# Redesigning a nanobody against U8 snoRNA-decapping enzyme, swap by swap

Our target was the U8 snoRNA-decapping enzyme from Mizuhopecten yessoensis.

Target sequence: MSETGWGQLAPYENYGRVDDRKEDFLVISYNEATSEKYATHKHASHTMLLARDPRVLWDLYPSRAAILMQMRFDGVIGFPGGLVDPGEDPVEAANREMVEEVGLDLTKHSISKDNHITSFFNARKSLVLHFFGLEVTLGEFCDIERRNLQAPDYGSEVLFYYSIHQDI

Starting nanobody: EVQLQESGGGLVQAGGSLRLSCAASGRTFSIIGIGWFRQAPGKEREFVAEIVLRRGYAYYADSVKGRFTISRDNAKNTVYLQMNSLKPEDTAVYYCAADLSASFFYDYWGQGTQVTVSS

Predicted complex (target, then binder):
């Protein structure tokens, strides 16, 4: 951690897309989000892959964790994920997207309901979003990064981006 | 980099039909989905229907399910909204919008086309 807490940003409401408002996204439980009420809505699943990282970067900055984010060809930065297909549940979609976009080896790491962080409902878009977290060791994280170049969707939809943040 | 142009709006009697078109130009290979939204006077813009282009899946708001059908013509880079059994409450400006990011943020919007359903 830096000694002064510097690196503060302007209020985050200035960094989002202009057509989305924070208040348009209502937090709902996984059980409500997967209930009959939302069965015909469009669903998407996204996953934060993270590793705790005790290293000190450039001998100056303690790293706290690494997270995997991606840049798409349109320049949007976000977490790996996408649409839940008909007949698929949000956990199945999260795993499928991690294989497709990240090259995750499901025999070593997989996402379950226990990895669920939160779900959101956006009425204006008729959209339900599911967010999962998958923590791995730093060594495993680095192995996944190295294999990311071989993911089926790499180069067509996804550019790899590694973000380092203090005080996660 | 993506431009969207709606057409096909107009005045129609209740029970009638209209077909709206959304023609896309520019970097159309980046478009993941094209949706239709509508806004009546004094109301917020609301979702109507969307087609996910790669997979061909269609989604509908409950208020239009069974009456509206969304489809595409890839050769013309055009998405259609067939609106049947129209009701006065369907009166609105209809917009098409493109989602390029799979984050379901609609970055590009058309100018809108007016649909008026008289009783």
């Amino acid at each position: 951690m830096s000694e002064t807490g510097w690196g503060q940003l302007a209020p985050y409401e200035n960094y989002g897309r202009v057509d989305d408002r924070k208040e348009d996204f209502l937090v709902i439980s996984y059980n409500e989000a997967t209930s009959e009420k939302y069965a015909t809505h469009k669903h998407a699943s996204h996953t934060m892959l993270l590793a705790r990282d005790p290293r000190v970067l450039w001998d100056l900055y303690p790293s706290r964790a690494a997270i995997l984010m991606q840049m798409r060809f349109d320049g949007v930065i976000g977490f790996p994920g996408g649409l839940v297909d008909p007949g698929e549940d949000p956990v199945e979609a999260a795993n499928r997207e991690m294989v497709e976009e990240v090259g995750l080896d499901l025999t070593k790491h997989s996402i379950s309901k226990d990895n669920h962080i939160t779900s959101f409902f956006n009425a204006r878009k008729s959209l339900v979003l599911h967010f999962f977290g998958l923590e791995v060791t730093l060594g495993e994280f680095c192995d996944i990064e190295r294999r990311n170049l071989q993911a089926p969707d790499y180069g067509s939809e996804v550019l790899f981006y590694y973000s380092i943040h203090q005080d996660i | 980099e993506v431009q969207l142009q709606e057409s096909g709006g107009g005045l129609v009697q209740a029970g009638g039909s209209l077909r709206l078109s959304c023609a896309a130009s520019g970097r159309t290979f980046s478009i993941i989905g094209i949706g239709w939204f509508r806004q009546a006077p004094g109301k917020e813009r609301e979702f109507v229907a969307e087609i996910v282009l790669r997979r061909g899946y269609a989604y509908y708001a409950d208020s239009v399910k069974g009456r509206f059908t969304i489809s595409r013509d890839n050769a013309k880079n055009t998405v259609y909204l067939q609106m049947n059994s129209l009701k006065p409450e369907d009166t609105a400006v209809y917009y098409c919008a493109a989602d390029l990011s799979a984050s379901f943020f609609y970055d590009y919007w058309g100018q809108g086309t007016q649909v008026t359903v008289s009783s």

Everything said here about structure and binding was computed from structural models; none of it was measured in a laboratory.

## Ser101→Tyr

We began in CDR3, the nanobody's third binding loop, counting residues straight along each chain. The first variant, Ser101→Tyr, is predicted to bind more weakly than the starting design, which therefore stayed as the reference. The swap put a large aromatic ring where a small polar side chain had been. Neither model placed the nanobody reliably on the target, so there were no contacts to explain the result.

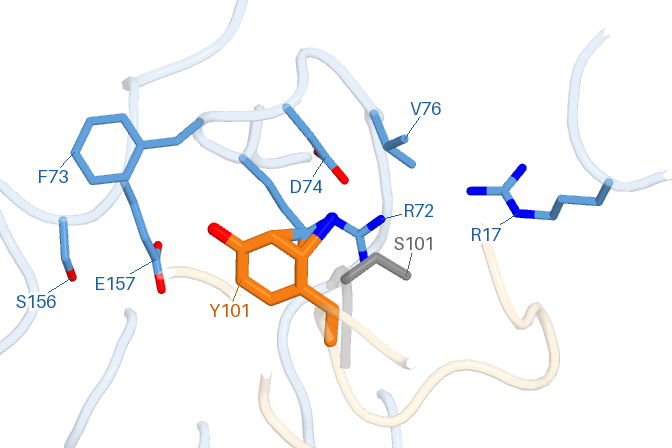
Close-up of Ser101→Tyr, with the old side chain gray, the new one orange and target residues, including Arg17, Arg72 and Asp74, blue. Only one of the repeated predictions is pictured each time, with dashes for its possible hydrogen bonds; a bond that most other predictions lack is treated as absent in the text.

## Tyr59→Glu

Next came CDR2, where Tyr59→Glu traded an aromatic ring for a negative charge. This swap is predicted to diminish binding, and the reference did not change. Once again neither version had a dependable placement, so the cause stayed open.

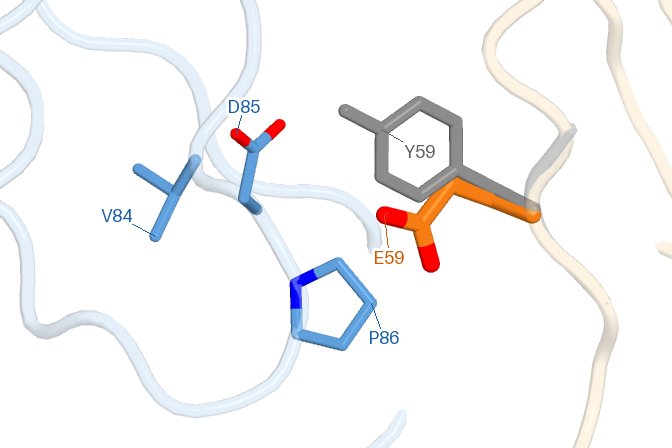
Close-up of Tyr59→Glu, with the old binder laid onto the new pose, beside target residues Val84, Asp85 and Pro86.

## Arg55→Lys + Ala102→Ser

This variant paired a CDR2 swap with one in CDR3. Predicted affinity increased, and both swaps were carried forward into a new reference.

The model now settled on a placement. The binder's Lys55 formed a salt bridge with the target's Asp85, although it also sat close to Arg96, another positive charge. Ser102 made only slight contact with the target's His46. Opposite charges plausibly helped at Lys55, but arginine is positive too, and its earlier contacts were unknown. The gain belongs to the pair.

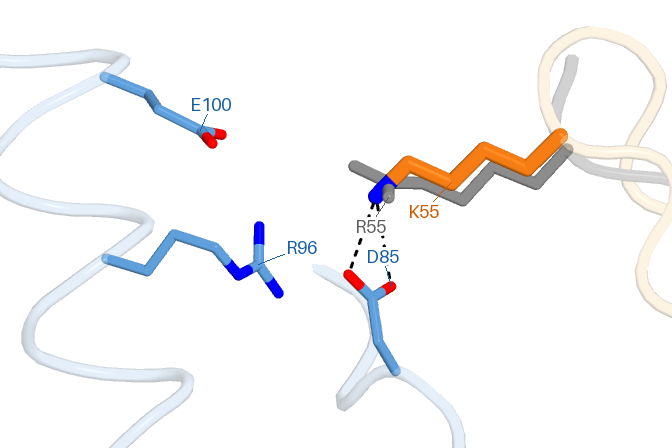
Close-up of Arg55→Lys beside target residues Asp85, Arg96 and Glu100.

## Phe105→Leu + Tyr106→Asn

Two neighboring CDR3 aromatics were replaced together. The variant is predicted to bind more tightly than the reference, so it took over that role.

Before the change, the binder's Phe105 lay against the target's Val76, and Tyr106 hydrogen-bonded to Lys42. Afterward, Leu105 just brushed Lys125, while Asn106 formed a hydrogen bond with that same lysine. Nearby, Phe104 gave up its contact with Leu129. A small polar asparagine plausibly suits a charged lysine, but the contacts had moved rather than clearly multiplied. They do not fully explain the gain, nor say which swap earned it.

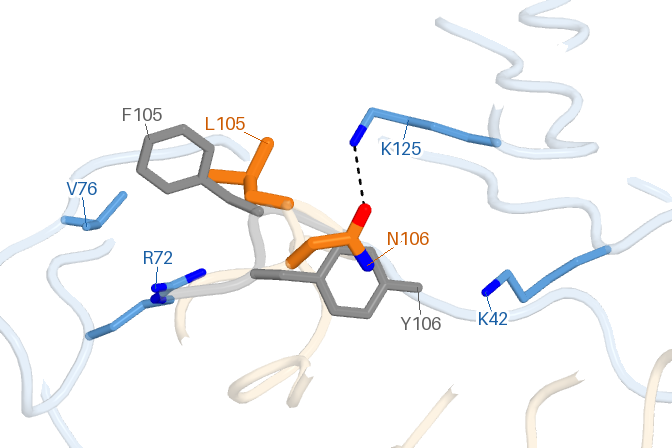
Close-up of Phe105→Leu and Tyr106→Asn, with target residues Lys42, Arg72, Val76 and Lys125.

## Ser103→Gln + Leu105→Tyr

Both swaps fell in CDR3 and both enlarged the side chain. The variant is predicted to bind far more weakly, and the reference stood.

Yet the new side chains were busy. Ser103 had made no lasting contact; Gln103 hydrogen-bonded to the target's His46 and to the backbone of Phe79, and touched Gly78 and Phe79. Tyr105 reached Ala44, Leu83, Leu127 and Leu129, hydrogen-bonded to His46, and bonded through its own backbone to Lys125. In CDR2, Lys55 gained a salt bridge with Glu100, and Tyr59 gained contacts with Asp85.

The whole pose had shifted, however. The binder's Glu44 lost its salt bridge with Arg124, and Phe47 lost its backbone bond to Arg124 and its contact with Lys125. One inference is that the larger side chains gained their contacts at the framework's expense.

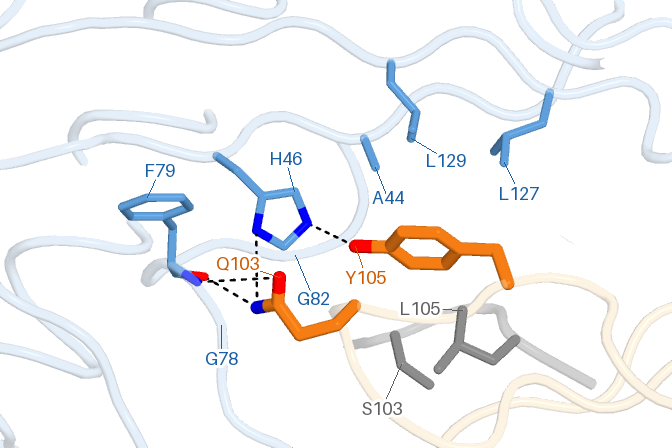
Close-up of Ser103→Gln and Leu105→Tyr among target residues including Ala44, His46, Phe79 and Leu127.

## Leu105→Glu

Here position 105 changed alone, from a nonpolar side chain to a negative one. The swap is predicted to be strongly harmful, so the reference kept Leu105.

That leucine had only skimmed the target's Lys125. On charge alone, glutamate might have seemed a good partner for a lysine, but the model no longer gave a trustworthy placement. Opposite charge was evidently not enough here, and the contacts cannot say why.

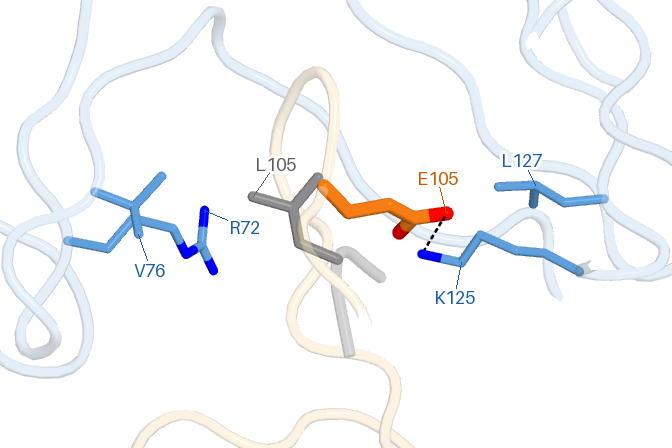
Close-up of Leu105→Glu, with target residues Arg72, Val76, Lys125 and Leu127.

## Arg27→Tyr + Tyr57→His

One swap sat in CDR1, the other in CDR2. By the model, this variant is much less likely to bind, and neither change was kept.

In the reference, Arg27 lightly met the target's Phe73, while Tyr57 lay against Leu83, Asp85 and Pro86. The variant had no reliable placement. Histidine is smaller and more polar than tyrosine, so it may have covered Leu83 and Pro86 less well, but the pair leaves the blame undivided.

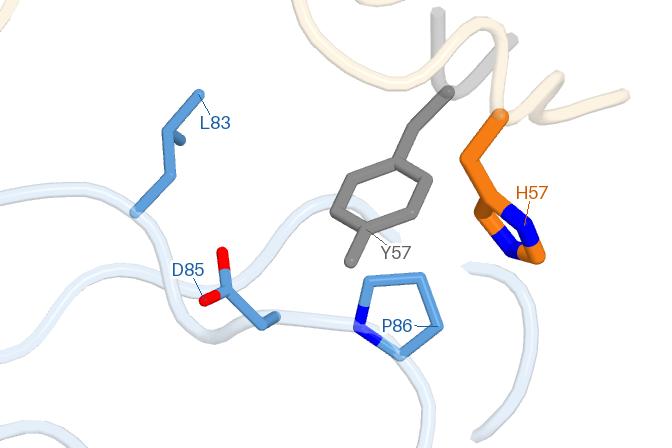
Close-up of Tyr57→His beside target residues Leu83, Asp85 and Pro86.

## Glu50→Arg + Ser101→Gly

This pair reversed a charge in CDR2 and removed a small side chain in CDR3. Predicted affinity decreased sharply, leaving the reference as it was.

Glu50 had held a salt bridge with the target's Lys42, and Ser101 had lightly touched Arg72. With the swaps, the placement became unreliable. Arginine at 50 would set positive against positive, a likely source of trouble, though the glycine was never tested apart from it.

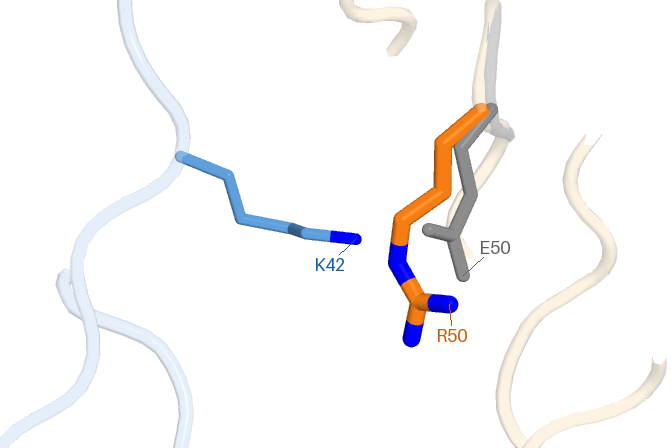
Close-up of Glu50→Arg, with the variant laid onto the earlier design's pose, beside the target's Lys42.

## Tyr57→Gln + Ser101→Gln

Glutamine went into both CDR2 and CDR3. The variant is predicted to bind far more weakly, and the reference held.

Tyr57 again started from its contacts with the target's Leu83, Asp85 and Pro86, and Ser101 from its slight touch on Arg72. No dependable pose came back. Losing the aromatic ring at 57 may have mattered, as it may have with histidine, but here too a second swap clouds the reading.

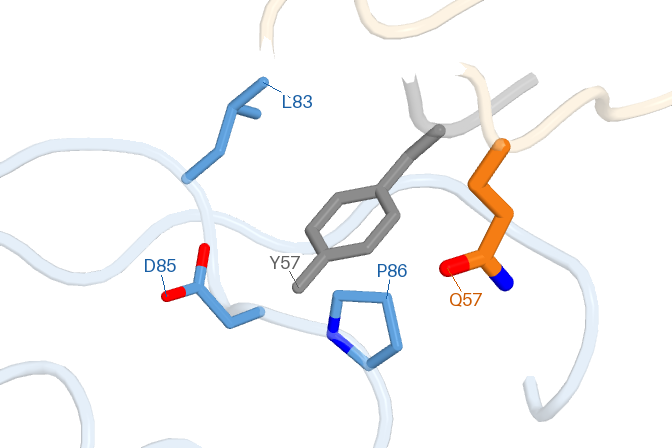
Close-up of Tyr57→Gln beside target residues Leu83, Asp85 and Pro86.

## Arg27→Lys + Leu105→Asp

CDR1 kept its positive charge while CDR3 gained a negative one. This combination is predicted to diminish binding greatly, and it was dropped.

The reference contacts were light at both sites: Arg27 with the target's Phe73, Leu105 with Lys125. The variant's placement could not be trusted. Since glutamate alone at 105 had fared just as badly, aspartate is the likelier culprit, though this pair does not prove it.

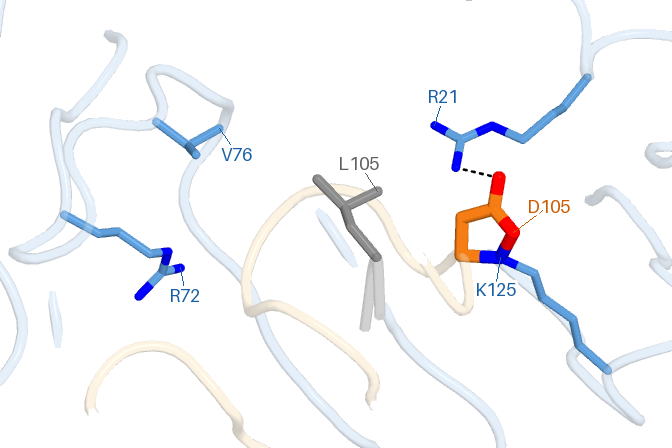
Close-up of Leu105→Asp, with target residues Arg21, Arg72, Val76 and Lys125.

## Ser101→Glu + Asn106→Met

These two CDR3 swaps added a negative charge and removed a polar group. By the model, the variant is far less likely to bind, so the reference remained.

Ser101 had been near the target's Arg72, where a glutamate might have looked welcome. Asn106 had hydrogen-bonded to Lys125, and nonpolar methionine is a poor replacement for that. With no reliable pose, the loss of that bond is only a plausible reason.

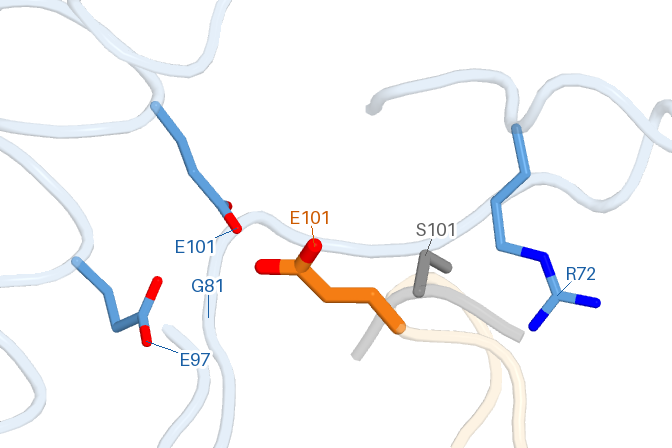
Close-up of Ser101→Glu, with the variant laid onto the earlier design's pose, near target residues Arg72, Gly81, Glu97 and Glu101.

## Glu50→Tyr + Ser103→Trp

Two aromatic side chains arrived, one in CDR2 and one in CDR3. The variant is predicted to bind more weakly, and the reference was unchanged.

Tyr50 still rested on the target's Lys42, but the salt bridge was gone. Trp103 gained plenty: contact with His46, Gly78, Phe79 and Phe131, plus hydrogen bonds to His46 and the backbone of Phe79. Leu105 also gained a backbone hydrogen bond to Lys125. Against that, Glu44 and Phe47 lost the same framework contacts with Arg124 and Lys125 as in the Gln103 and Tyr105 variant. Bulk at 103 may again have cost the framework its grip.

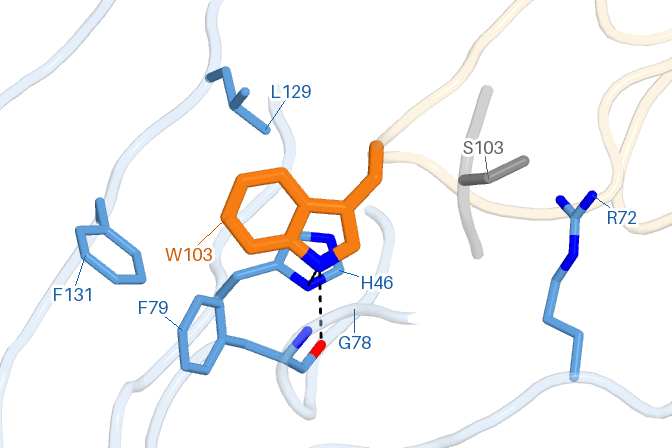
Close-up of Ser103→Trp among target residues including His46, Gly78, Phe79 and Phe131.

## Ser102→Leu + Phe104→Ile

Both swaps put branched, nonpolar side chains into CDR3. Predicted affinity decreased, and neither was carried forward.

Ser102 had hydrogen-bonded to the backbone of the target's Gly81 and nestled against Gly82; Leu102 leaned on Gln70 and Arg72 instead. Phe104 had covered Lys42, Ala44, Leu83 and Leu127. Ile104 kept the last three and added Leu129, but lost Lys42. The pose shifted, Asp99 gained a salt bridge with Lys42, and Tyr57 lost Leu83. A small polar serine probably suited the glycine stretch better, though the pair cannot settle it.

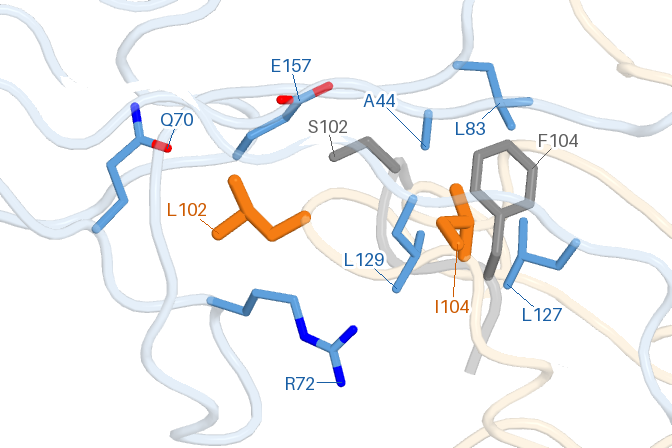
Close-up of Ser102→Leu and Phe104→Ile among target residues including Ala44, Arg72, Leu83 and Leu127.

## Ser101→Met

Position 101 now changed by itself, to a longer, nonpolar side chain. The swap is predicted to be severely harmful, and Ser101 stayed in the reference.

The serine's light touch on the target's Arg72 gave way to a model without a reliable pose. Size or lost polarity could be responsible; the contacts cannot choose between them.

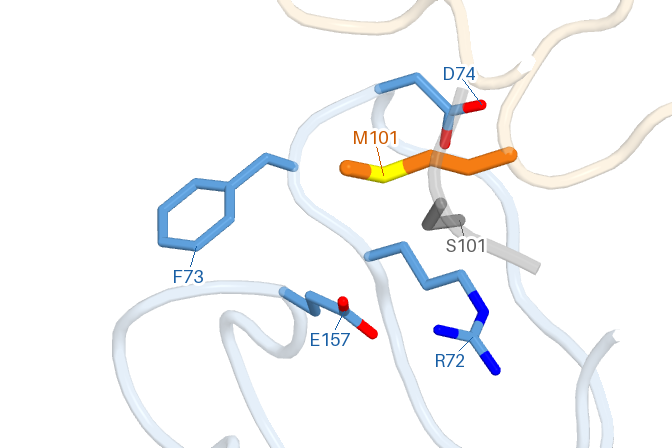
Close-up of Ser101→Met, with target residues Arg72, Phe73, Asp74 and Glu157.

## Leu105→Tyr

This was the tyrosine met earlier beside Gln103, now on its own. It is predicted to bind far more weakly than the reference, which kept its leucine.

The slight contact between Leu105 and the target's Lys125 was replaced by no dependable placement at all. So tyrosine at 105 is predicted to do harm even without the glutamine. Its bulk may be the problem, but no contacts confirm that.

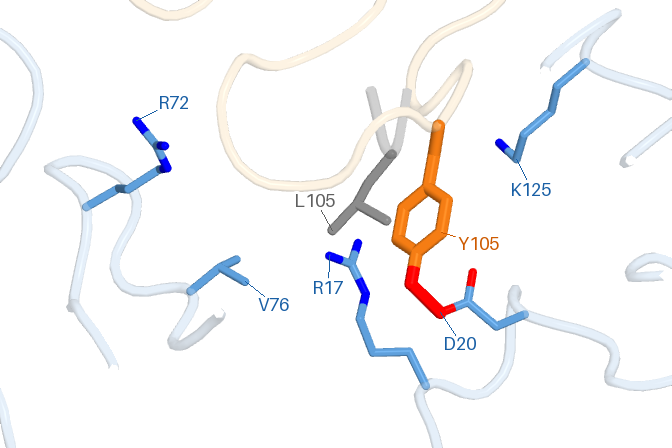
Close-up of Leu105→Tyr, with target residues Arg17, Asp20, Arg72, Val76 and Lys125.

## Ser103→Asp

A single CDR3 swap exchanged a small polar side chain for a small negative one. It is predicted to boost binding, and Asp103 joined the reference.

Ser103 had made no lasting contact, whereas Asp103 formed a salt bridge with the target's Arg17. Around it, Leu100 came to rest on Arg72, and Leu105 settled against Phe25 and Lys125. Opposite charges offer a simple likely reason, and no second swap muddies the credit.

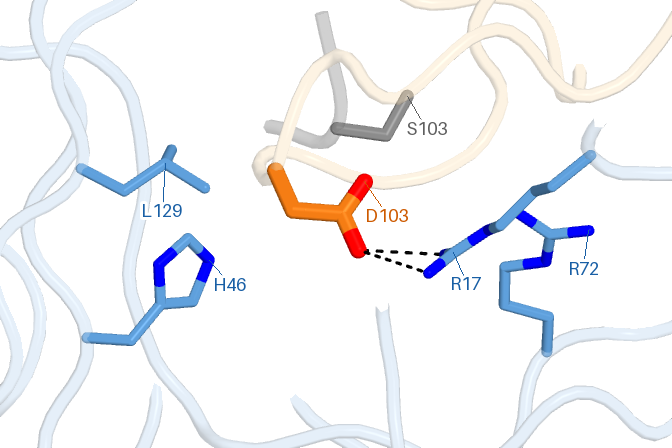
Close-up of Ser103→Asp, with target residues Arg17, His46, Arg72 and Leu129.

## Ser101→Leu + Tyr108→Asp

This variant changed two more CDR3 positions. It is predicted to bind far more weakly, so the Asp103 design remained the reference.

Ser101 had hydrogen-bonded to the target's Arg72; Leu101 merely lay against it. Tyr108 had hydrogen-bonded to Asp74, while Asp108 found no lasting partner. The pose shifted, costing Phe47 its backbone bond to Arg124, Tyr57 its contact with Leu83 and Leu100 its contact with Arg72. An aspartate near Asp74 would probably be repelled, but the leucine may share the blame.

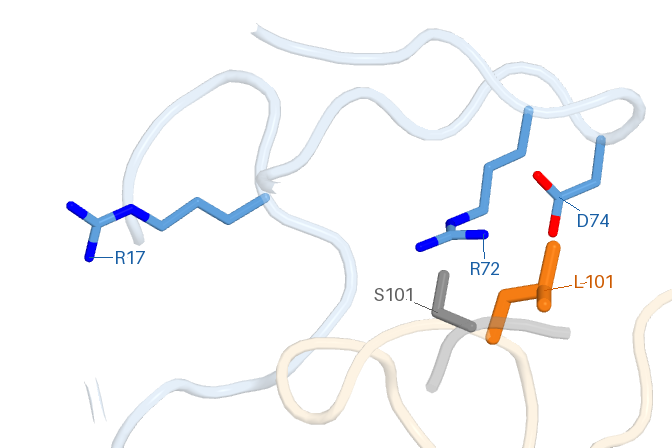
Close-up of Ser101→Leu, with target residues Arg17, Arg72 and Asp74.

## The design we ended with

The overall best was the Ser103→Asp variant, which also carried Arg55→Lys, Ala102→Ser, Phe105→Leu and Tyr106→Asn. It is predicted to bind far more tightly than the starting nanobody.

Final nanobody: EVQLQESGGGLVQAGGSLRLSCAASGRTFSIIGIGWFRQAPGKEREFVAEIVLRKGYAYYADSVKGRFTISRDNAKNTVYLQMNSLKPEDTAVYYCAADLSSDFLNDYWGQGTQVTVSS

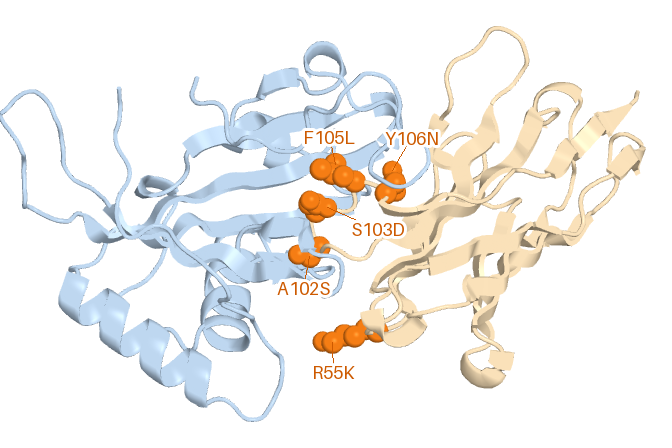
The whole final complex, with the target pale blue, the binder pale orange and the side chains that differ from the start shown as orange spheres.

## What this target wants from a binder

The target's site mixes positive charges with greasy patches, and the predictions favor answering each in kind. Negative side chains suit the positive ones: Glu44 pairs with Arg21 and Arg124, Glu50 with Lys42, Asp103 with Arg17, and Asp107 with Arg17 and Arg72. Reversing the charge at 50 fared badly, though only alongside another swap.

Aromatic side chains suit the greasier surface. Tyr57 and Tyr59 cover Leu83 and its neighbors, Phe104 spans Ala44, Leu83 and Leu127, and Phe47 anchors the framework at Arg124, Lys125 and Ser126. Histidine and glutamine at 57 both came out far worse, each in a pair.

In CDR3, the predictions favor keeping 101 as serine: tyrosine and methionine lost on their own, and glycine, glutamine, glutamate and leucine lost in pairs. Leucine is favored at 105, where glutamate and tyrosine each failed alone, even with Lys125 nearby to attract a negative charge. Asn106 offers Lys125 a polar partner. At 103, small and negative is favored; glutamine and tryptophan made more contacts but lost, both in pairs.

The broader lesson is to judge a swap by the whole interface. New contacts in CDR3 were predicted to be a poor bargain when the framework let go.